Client: My target is a thiamine phosphate synthase/TenI domain-containing protein from Oceanicaulis: MPALFCLSDPDRTPDLMALAHALPAGVGLILRTFGKPEIRQQADDVVRLRHQAGGMCLISADPDLARQAGADGVHWPERLLTGANVRRTQGLVSTSAHSPQALRRAGRLADLAFVSTVFPSHSPSATRPMGPFRLAAHAARSTLPVYALGGMTSRTIRRLENLGISGAGAVGALTVSR

The starting minibinder is: MMTPEEYLEAYESGKISDKEYLAFFIKEVKKDYESYVEDIKASGINEKENLKWAKDLFERVVKKLRQ

Structure prediction before any mutation:
Amino acid sequence: MPALFCLSDPDRTPDLMALAHALPAGVGLILRTFGKPEIRQQADDVVRLRHQAGGMCLISADPDLARQAGADGVHWPERLLTGANVRRTQGLVSTSAHSPQALRRAGRLADLAFVSTVFPSHSPSATRPMGPFRLAAHAARSTLPVYALGGMTSRTIRRLENLGISGAGAVGALTVSR
Amino acid sequence: MMTPEEYLEAYESGKISDKEYLAFFIKEVKKDYESYVEDIKASGINEKENLKWAKDLFERVVKKLRQ
Repeated sequence: MPALFCLSDPDRTPDLMALAHALPAGVGLILRTFGKPEIRQQADDVVRLRHQAGGMCLISADPDLARQAGADGVHWPERLLTGANVRRTQGLVSTSAHSPQALRRAGRLADLAFVSTVFPSHSPSATRPMGPFRLAAHAARSTLPVYALGGMTSRTIRRLENLGISGAGAVGALTVSR
Repeated sequence: MMTPEEYLEAYESGKISDKEYLAFFIKEVKKDYESYVEDIKASGINEKENLKWAKDLFERVVKKLRQ
């Protein structure tokens, strides 16, 4: 299992082929299509490039495309993590979780979970960031690997080392941003 | 009283230093820890063991934040 995942983004990583080529083998890619035909059309090539580099690639919310492209599994957003969708998934099931309750549900349905939001970020504040203490406490009681998501930079990733977290996810991973 | 988002904006715009931002964040983490301790005490389940575990975890988290 990779310790770091990059989540693609139309704005931060618009060139998916360059992204797939540049990511180190040890960094997993989650290709997020957002239902856009121009992104979906690249899935076969993106997965092929990641596999040629020896890297893992998951596809978000599209089990048919993941199967067609030969992806390693499917990333299901929290709202789409259902028994029916899991049964449609070939390979790994990853998900997002925004609360302890969502994380417990993920333990019944998924293979790994990205728990968001851990550190402060620029998103509108509907909820308070969970913070590294609560993240680590919930990860210790979790039945599945927990990955930190939200506010991830080189600095914040280092601050999570040796706290029982399996790794981290970042949108536009490893690009230097403040 | 600033929100975490307002602190982040102030930090990124240079209005507060790295040290000031870190001090704010450690204060917020301490509040999370204290709340977790109160939950342990209210439940009473394996209280001594869980309090020790929570304290050890809090100390590790703060150490990592200061690195």

How does it sit?

Consultant: Every structure and outcome here is computed, and none has experimental support. The binder has 67 residues, so any higher residue number belongs to the target.

On binder helix 1, Leu8 and Glu12 meet the target's Pro120–His122 loop. On helix 2, Phe25 touches Phe119, Pro120 and Pro132, while Glu28 and Asp32 form salt bridges with Arg128 and Arg134. Helix 3 lays Trp53, Leu57, Phe58 and Val61 along the target helix spanning Pro132 to Arg141. Each design is compared with the incumbent, the best so far.

Client: Tighter or looser binding after Tyr11→Leu?

Consultant: Tighter, by prediction, and this becomes the incumbent. The helix 1 tyrosine only grazes Arg155, and leucine has no lasting target contact, so the contacts don't explain the gain.

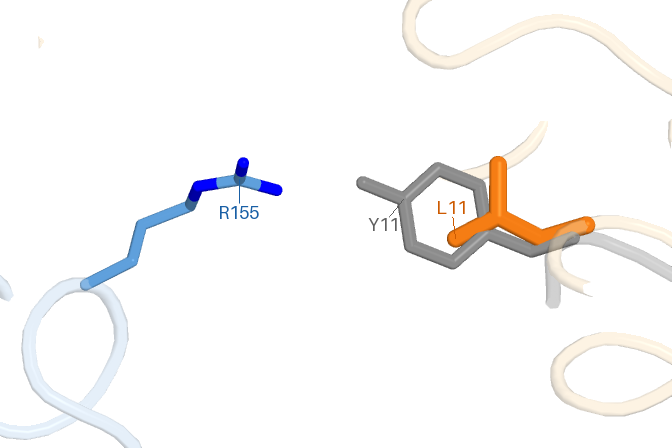
Tyr11→Leu near Arg155, with the old side chain gray, the new one orange and target residues blue. Only one of the repeated predictions is pictured each time, with dashes for its possible hydrogen bonds; a bond that most other predictions lack is treated as absent in the text.

Client: Should Asp18→Glu with Asp32→Phe and Ala54→Ser be adopted or avoided?

Consultant: Avoided; predicted binding drops sharply. In the incumbent, Asp18 has no stable partner, Asp32 rests against Arg134, and Ala54 brushes Phe133. The variant cannot be placed reliably, and no single substitution can be blamed.

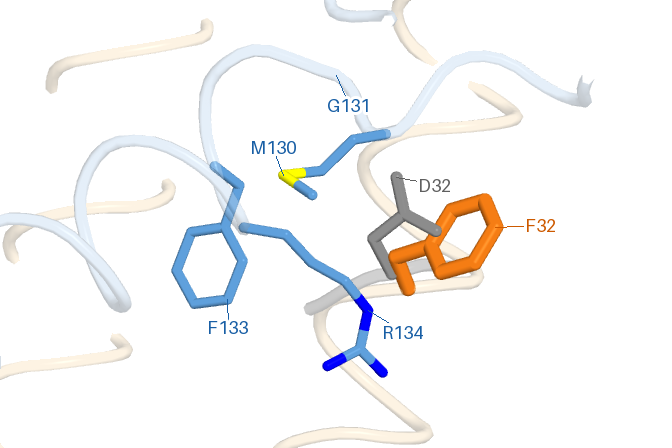
Asp32→Phe overlaid on the earlier pose, beside target Met130, Gly131, Phe133 and Arg134.

Client: What verdict would you give Tyr21→Gln, Trp53→Lys and Leu65→Met together?

Consultant: Unfavourable; modelled binding goes far down. Tyr21 only skims Pro120, but Trp53 covers Ala137 and Ala140, and Leu65 meets Pro132 and Arg159. Disturbed helix 3 packing is a plausible cause, though there is no dependable new pose to confirm it.

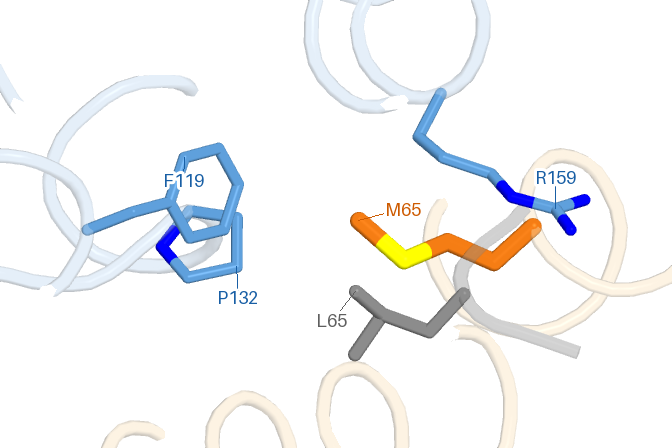
Leu65→Met with target Phe119, Pro132 and Arg159.

Client: Is combining Glu12→Phe, Phe25→Leu and Val61→Leu advantageous or deleterious?

Consultant: It is predicted to be about neutral, so the incumbent stays. The binder shifts: position 12 trades His122 for Thr153, Leu25 touches Phe119 and Thr156, and Leu61 leaves Pro132 while adding Ala136 and Leu160. The new contacts may offset those lost.

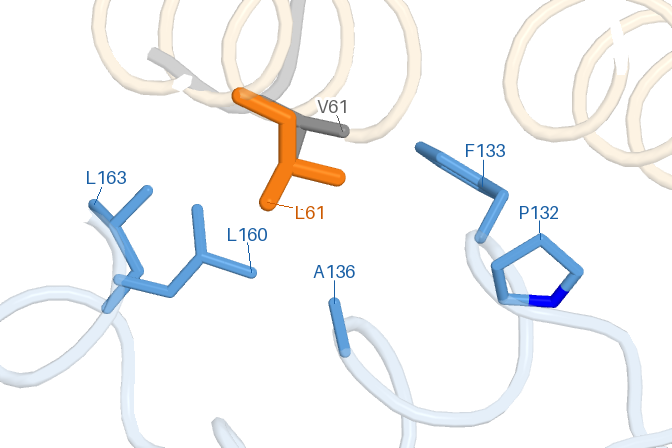
Val61→Leu among target Pro132, Phe133, Ala136, Leu160 and Leu163.

Client: Does the design with Glu9→Val, Asp32→Phe and Asn50→Glu retain, exceed or fall short of the incumbent's binding?

Consultant: It exceeds it in the predictions, and all three substitutions carry forward. Where Asp32 leaned on Arg134, Phe32 spreads across Arg128, Pro129, Met130 and Arg134; a flat ring suits proline and arginine surfaces. Positions 9 and 50 previously had no regular partners. Now Glu50 on helix 3 forms a salt bridge with Arg141, and Val9 just reaches His122. This comparison cannot divide the credit.

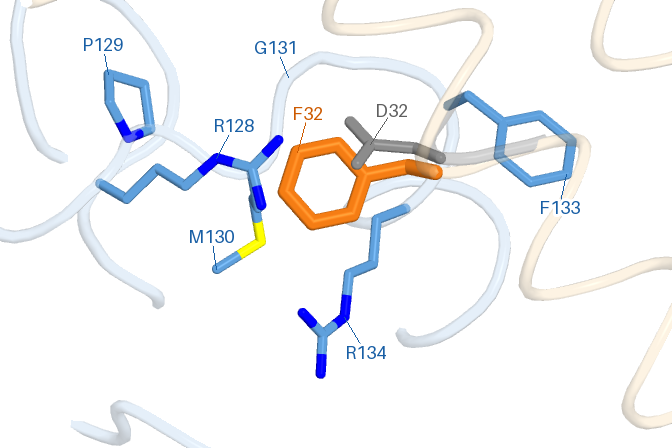
Asp32→Phe with target Arg128, Pro129, Met130 and Arg134.

Client: Tighter or looser after Val61→Phe?

Consultant: Much looser, as modelled. Valine nestles among Pro132, Phe133 and Leu163, whereas the variant finds no convincing placement. The ring is probably too large for that hydrophobic recess.

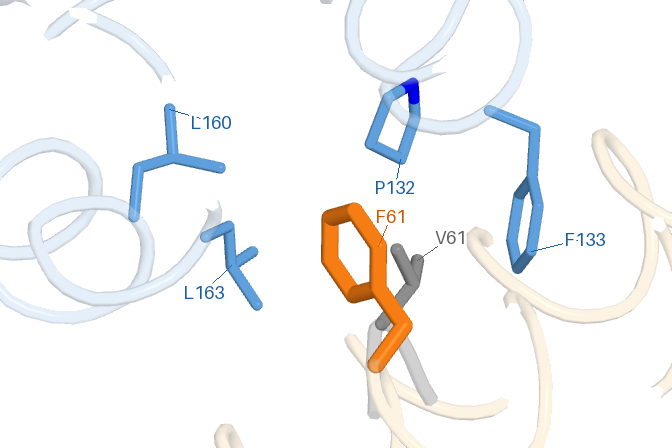
Val61→Phe among target Pro132, Phe133, Leu160 and Leu163.

Client: Should I take or avoid Asp18→Tyr?

Consultant: Avoid it; expected binding falls steeply. In this incumbent, Asp18 on helix 2 makes a salt bridge with Arg155. Tyrosine removes the charge, which may be why the pose becomes uncertain.

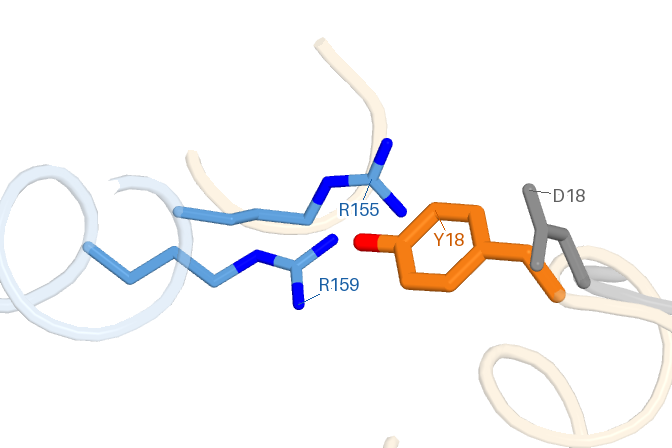
Asp18→Tyr overlaid on the earlier pose, near target Arg155 and Arg159.

Client: Your verdict on Leu8→Arg?

Consultant: Strongly unfavourable for predicted binding. Leucine lies against Pro120, Ser121 and His122, while arginine meets Gly151 in a shifted pose. Binder Asp39 gains a salt bridge with Arg134, but Glu12 loses its hydrogen bond to His122. A long, charged side chain seems a poor fit for that loop.

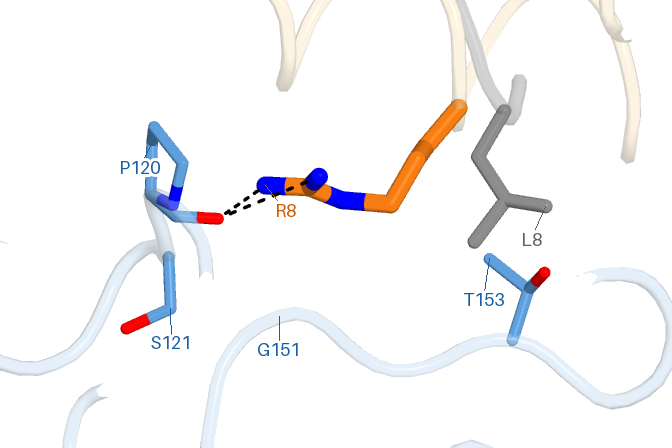
Leu8→Arg, with the old binder overlaid on the new pose, near target Pro120, Ser121, Gly151 and Thr153.

Client: Is Trp53→Val deleterious or helpful?

Consultant: Deleterious; computed binding declines. Tryptophan covers Ala137 and Ala140, while valine keeps no consistent contact. Alanines protrude so little that reaching them presumably takes a large side chain.

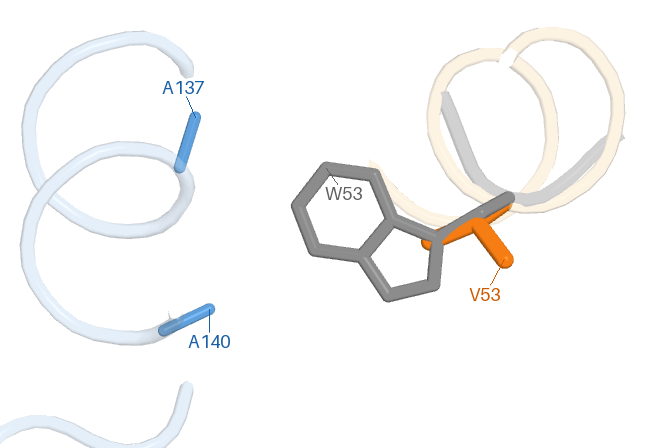
Trp53→Val opposite target Ala137 and Ala140.

Client: Does Phe32→Leu match, exceed or fall short of the incumbent?

Consultant: It falls far short in predicted binding. Leucine touches Gly131 and Pro132 instead of the ring's broader patch, and the binder moves, taking its Pro4 and Leu8 off Pro120. Hydrophobicity alone appears insufficient at position 32.

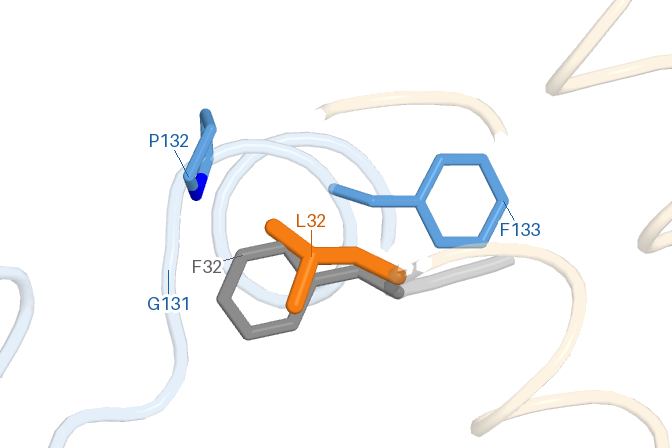
Phe32→Leu, with the old binder overlaid on the new pose, beside target Gly131, Pro132 and Phe133.

Client: Tighter or looser with Glu5→Arg, Glu50→Val and Leu65→Lys?

Consultant: Far looser, the predictions say. Beforehand, Glu5 touches His122, Glu50 pairs with Arg141, and Leu65 meets Pro132; afterwards, no trustworthy pose emerges. Each substitution makes the binder more positive, which may suit this arginine-rich surface badly, but their effects aren't separable.

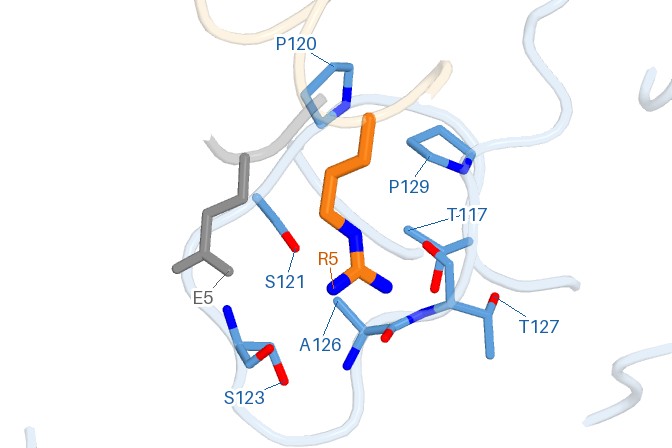
Glu5→Arg overlaid on the earlier pose, near target Pro120, Ser121 and Pro129.

Client: Is Val61→Ile one to avoid or to keep?

Consultant: One to avoid; modelled binding drops heavily. Isoleucine still touches Pro132, Phe133 and Leu163, but the binder repositions, and its Thr3 replaces Leu8 against Pro120 and Ser121. One extra carbon may be enough to disturb packing elsewhere.

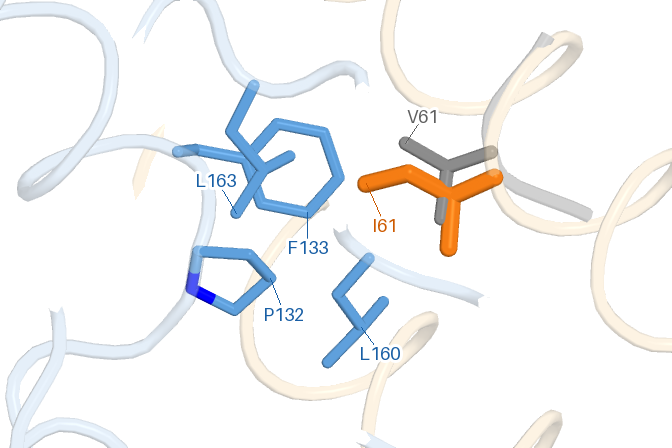
Val61→Ile, with the old binder overlaid on the new pose, among target Pro132, Phe133, Leu160 and Leu163.

Client: How would you judge Ala54→Ser, Arg60→Lys and Val61→Ile together?

Consultant: Unfavourably; predicted binding goes down. Ser54 meets Phe133 more fully than alanine does, but Lys60 lacks arginine's hydrogen bond to the Asn162 backbone, and Ile61 leaves Pro132 as the pose changes. The penalty is smaller than with isoleucine alone, though neither companion can be singled out for that.

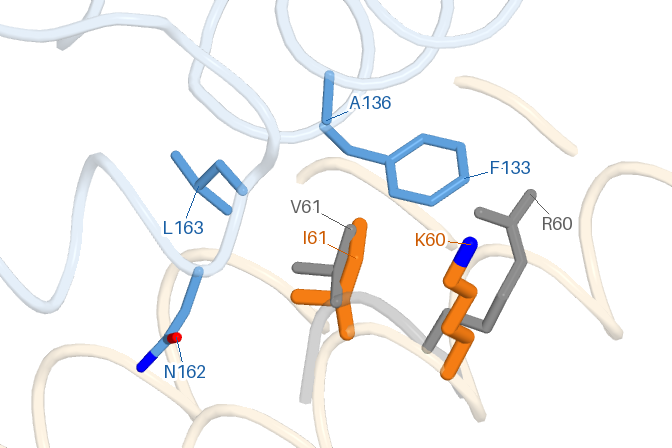
Val61→Ile and Arg60→Lys, with the old binder overlaid on the new pose, near target Phe133, Ala136, Asn162 and Leu163.

Client: Does Glu12→Leu help or harm binding?

Consultant: It is predicted to harm it greatly. Glu12 both rests against His122 and hydrogen-bonds to it. Leucine's side chain cannot make that bond, a likely reason the variant has no well-defined placement.

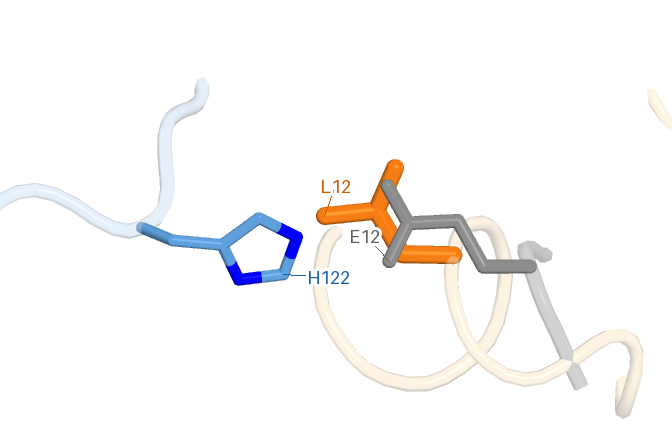
Glu12→Leu overlaid on the earlier pose, beside target His122.

Client: Does the reversal Phe32→Asp retain, exceed or fall short of the incumbent's binding?

Consultant: It falls short, as computed. Aspartate forms a salt bridge with Arg134 and hydrogen bonds to the Phe133 and Arg134 backbone, yet the ring's packing on Arg128, Pro129 and Met130 goes and the binder shifts. This isolates Phe32 as a contributor to the incumbent.

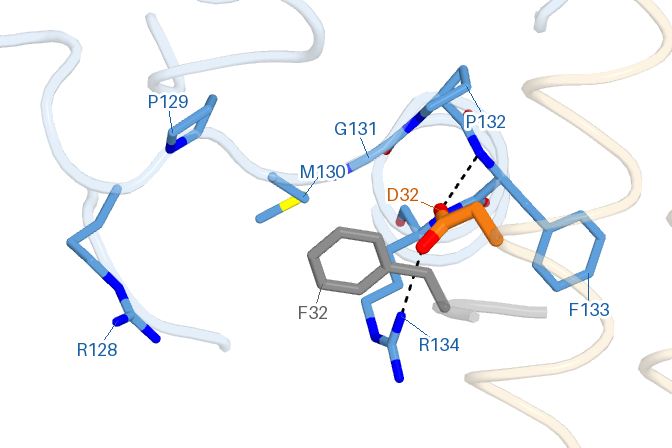
Phe32→Asp along the target stretch from Arg128 to Arg134.

Client: Tighter or looser after Leu8→Ala?

Consultant: Much looser, by prediction. Alanine is probably too short to replace leucine across Pro120, Ser121 and His122, and the binder's position becomes unclear. Together with the arginine result, this suggests a need for nonpolar bulk.

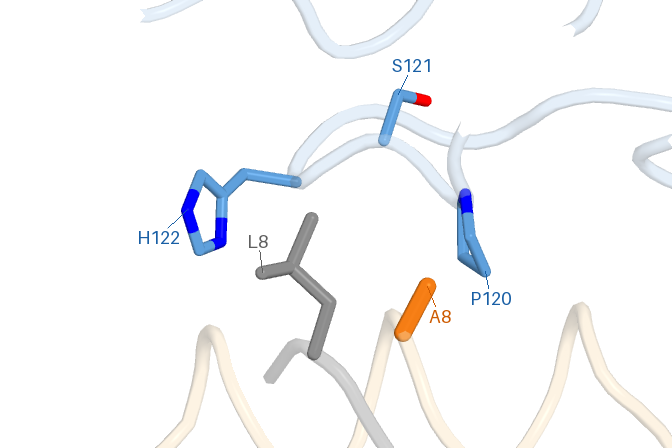
Leu8→Ala beside target Pro120, Ser121 and His122.

Client: Should Phe32→Gln be used or avoided?

Consultant: Avoided; expected binding drops a long way. Glutamine touches only Gly131 in place of the ring's patch, and in the altered pose Leu8 leaves Ser121 and His122. Like leucine and aspartate, it seems unable to hold the binder where the ring does.

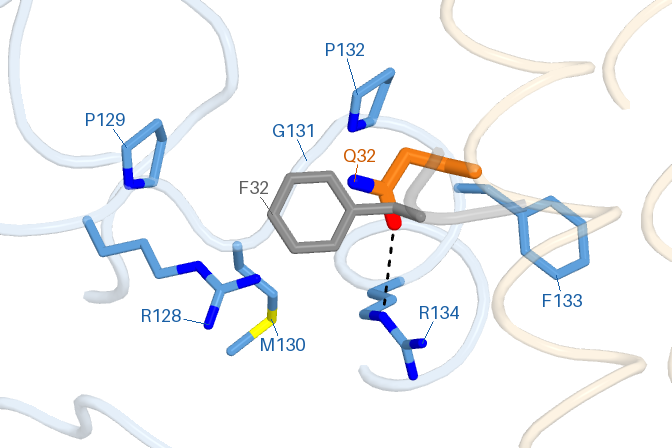
Phe32→Gln along the target stretch from Arg128 to Arg134.

Client: What is the verdict on Phe25→Glu?

Consultant: Favourable; predicted binding goes up, and this becomes the incumbent. Position 25 gives up packing against Phe119, Pro120 and Pro132 for salt bridges with Arg155 and Arg159, while binder Val29 regains Pro132. Pairing with those arginines apparently outweighs the lost hydrophobic contact.

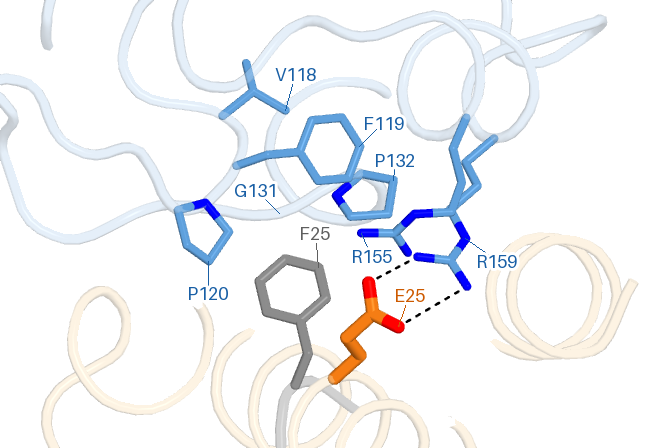
Phe25→Glu with target Phe119, Pro120, Pro132, Arg155 and Arg159.

Client: Which design is best overall?

Consultant: The one carrying Glu9→Val, Tyr11→Leu, Phe25→Glu, Asp32→Phe and Asn50→Glu. Its interface is confidently modelled, and it is predicted to bind far better than the start.

Its sequence is: MMTPEEYLVALESGKISDKEYLAFEIKEVKKFYESYVEDIKASGINEKEELKWAKDLFERVVKKLRQ

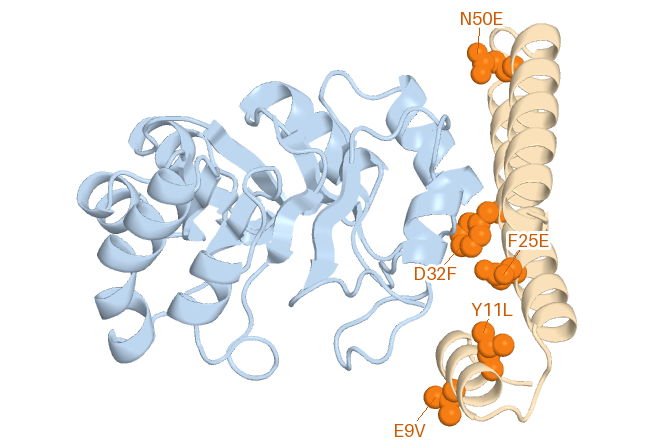
The final complex, with the target pale blue, the binder pale orange and side chains differing from the start as orange spheres.

Client: What does this target want from a binder?

Consultant: The predictions favour a close-fitting hydrophobic centre edged with acidic residues. Binder Tyr33, Tyr36, Leu57, Phe58 and a compact Val61 gather around target Phe133. Position 32 does best with an aromatic ring over Pro129, Met130 and Arg134, and position 53 with a large side chain that reaches Ala137 and Ala140. The Pro120–His122 loop favours nonpolar Leu8 and hydrogen-bonding Glu12. At the edges, Glu25 pairs with Arg155 and Arg159, Glu28 with Arg128, and Glu50 with Arg141; Asp18 also seems worth keeping.

They disfavour shrinking or charging Leu8, removing the polar group at 12, replacing the rings at 32 or 53, and enlarging Val61 on its own. Added positive charge also looks risky, though that evidence comes mostly from combined substitutions.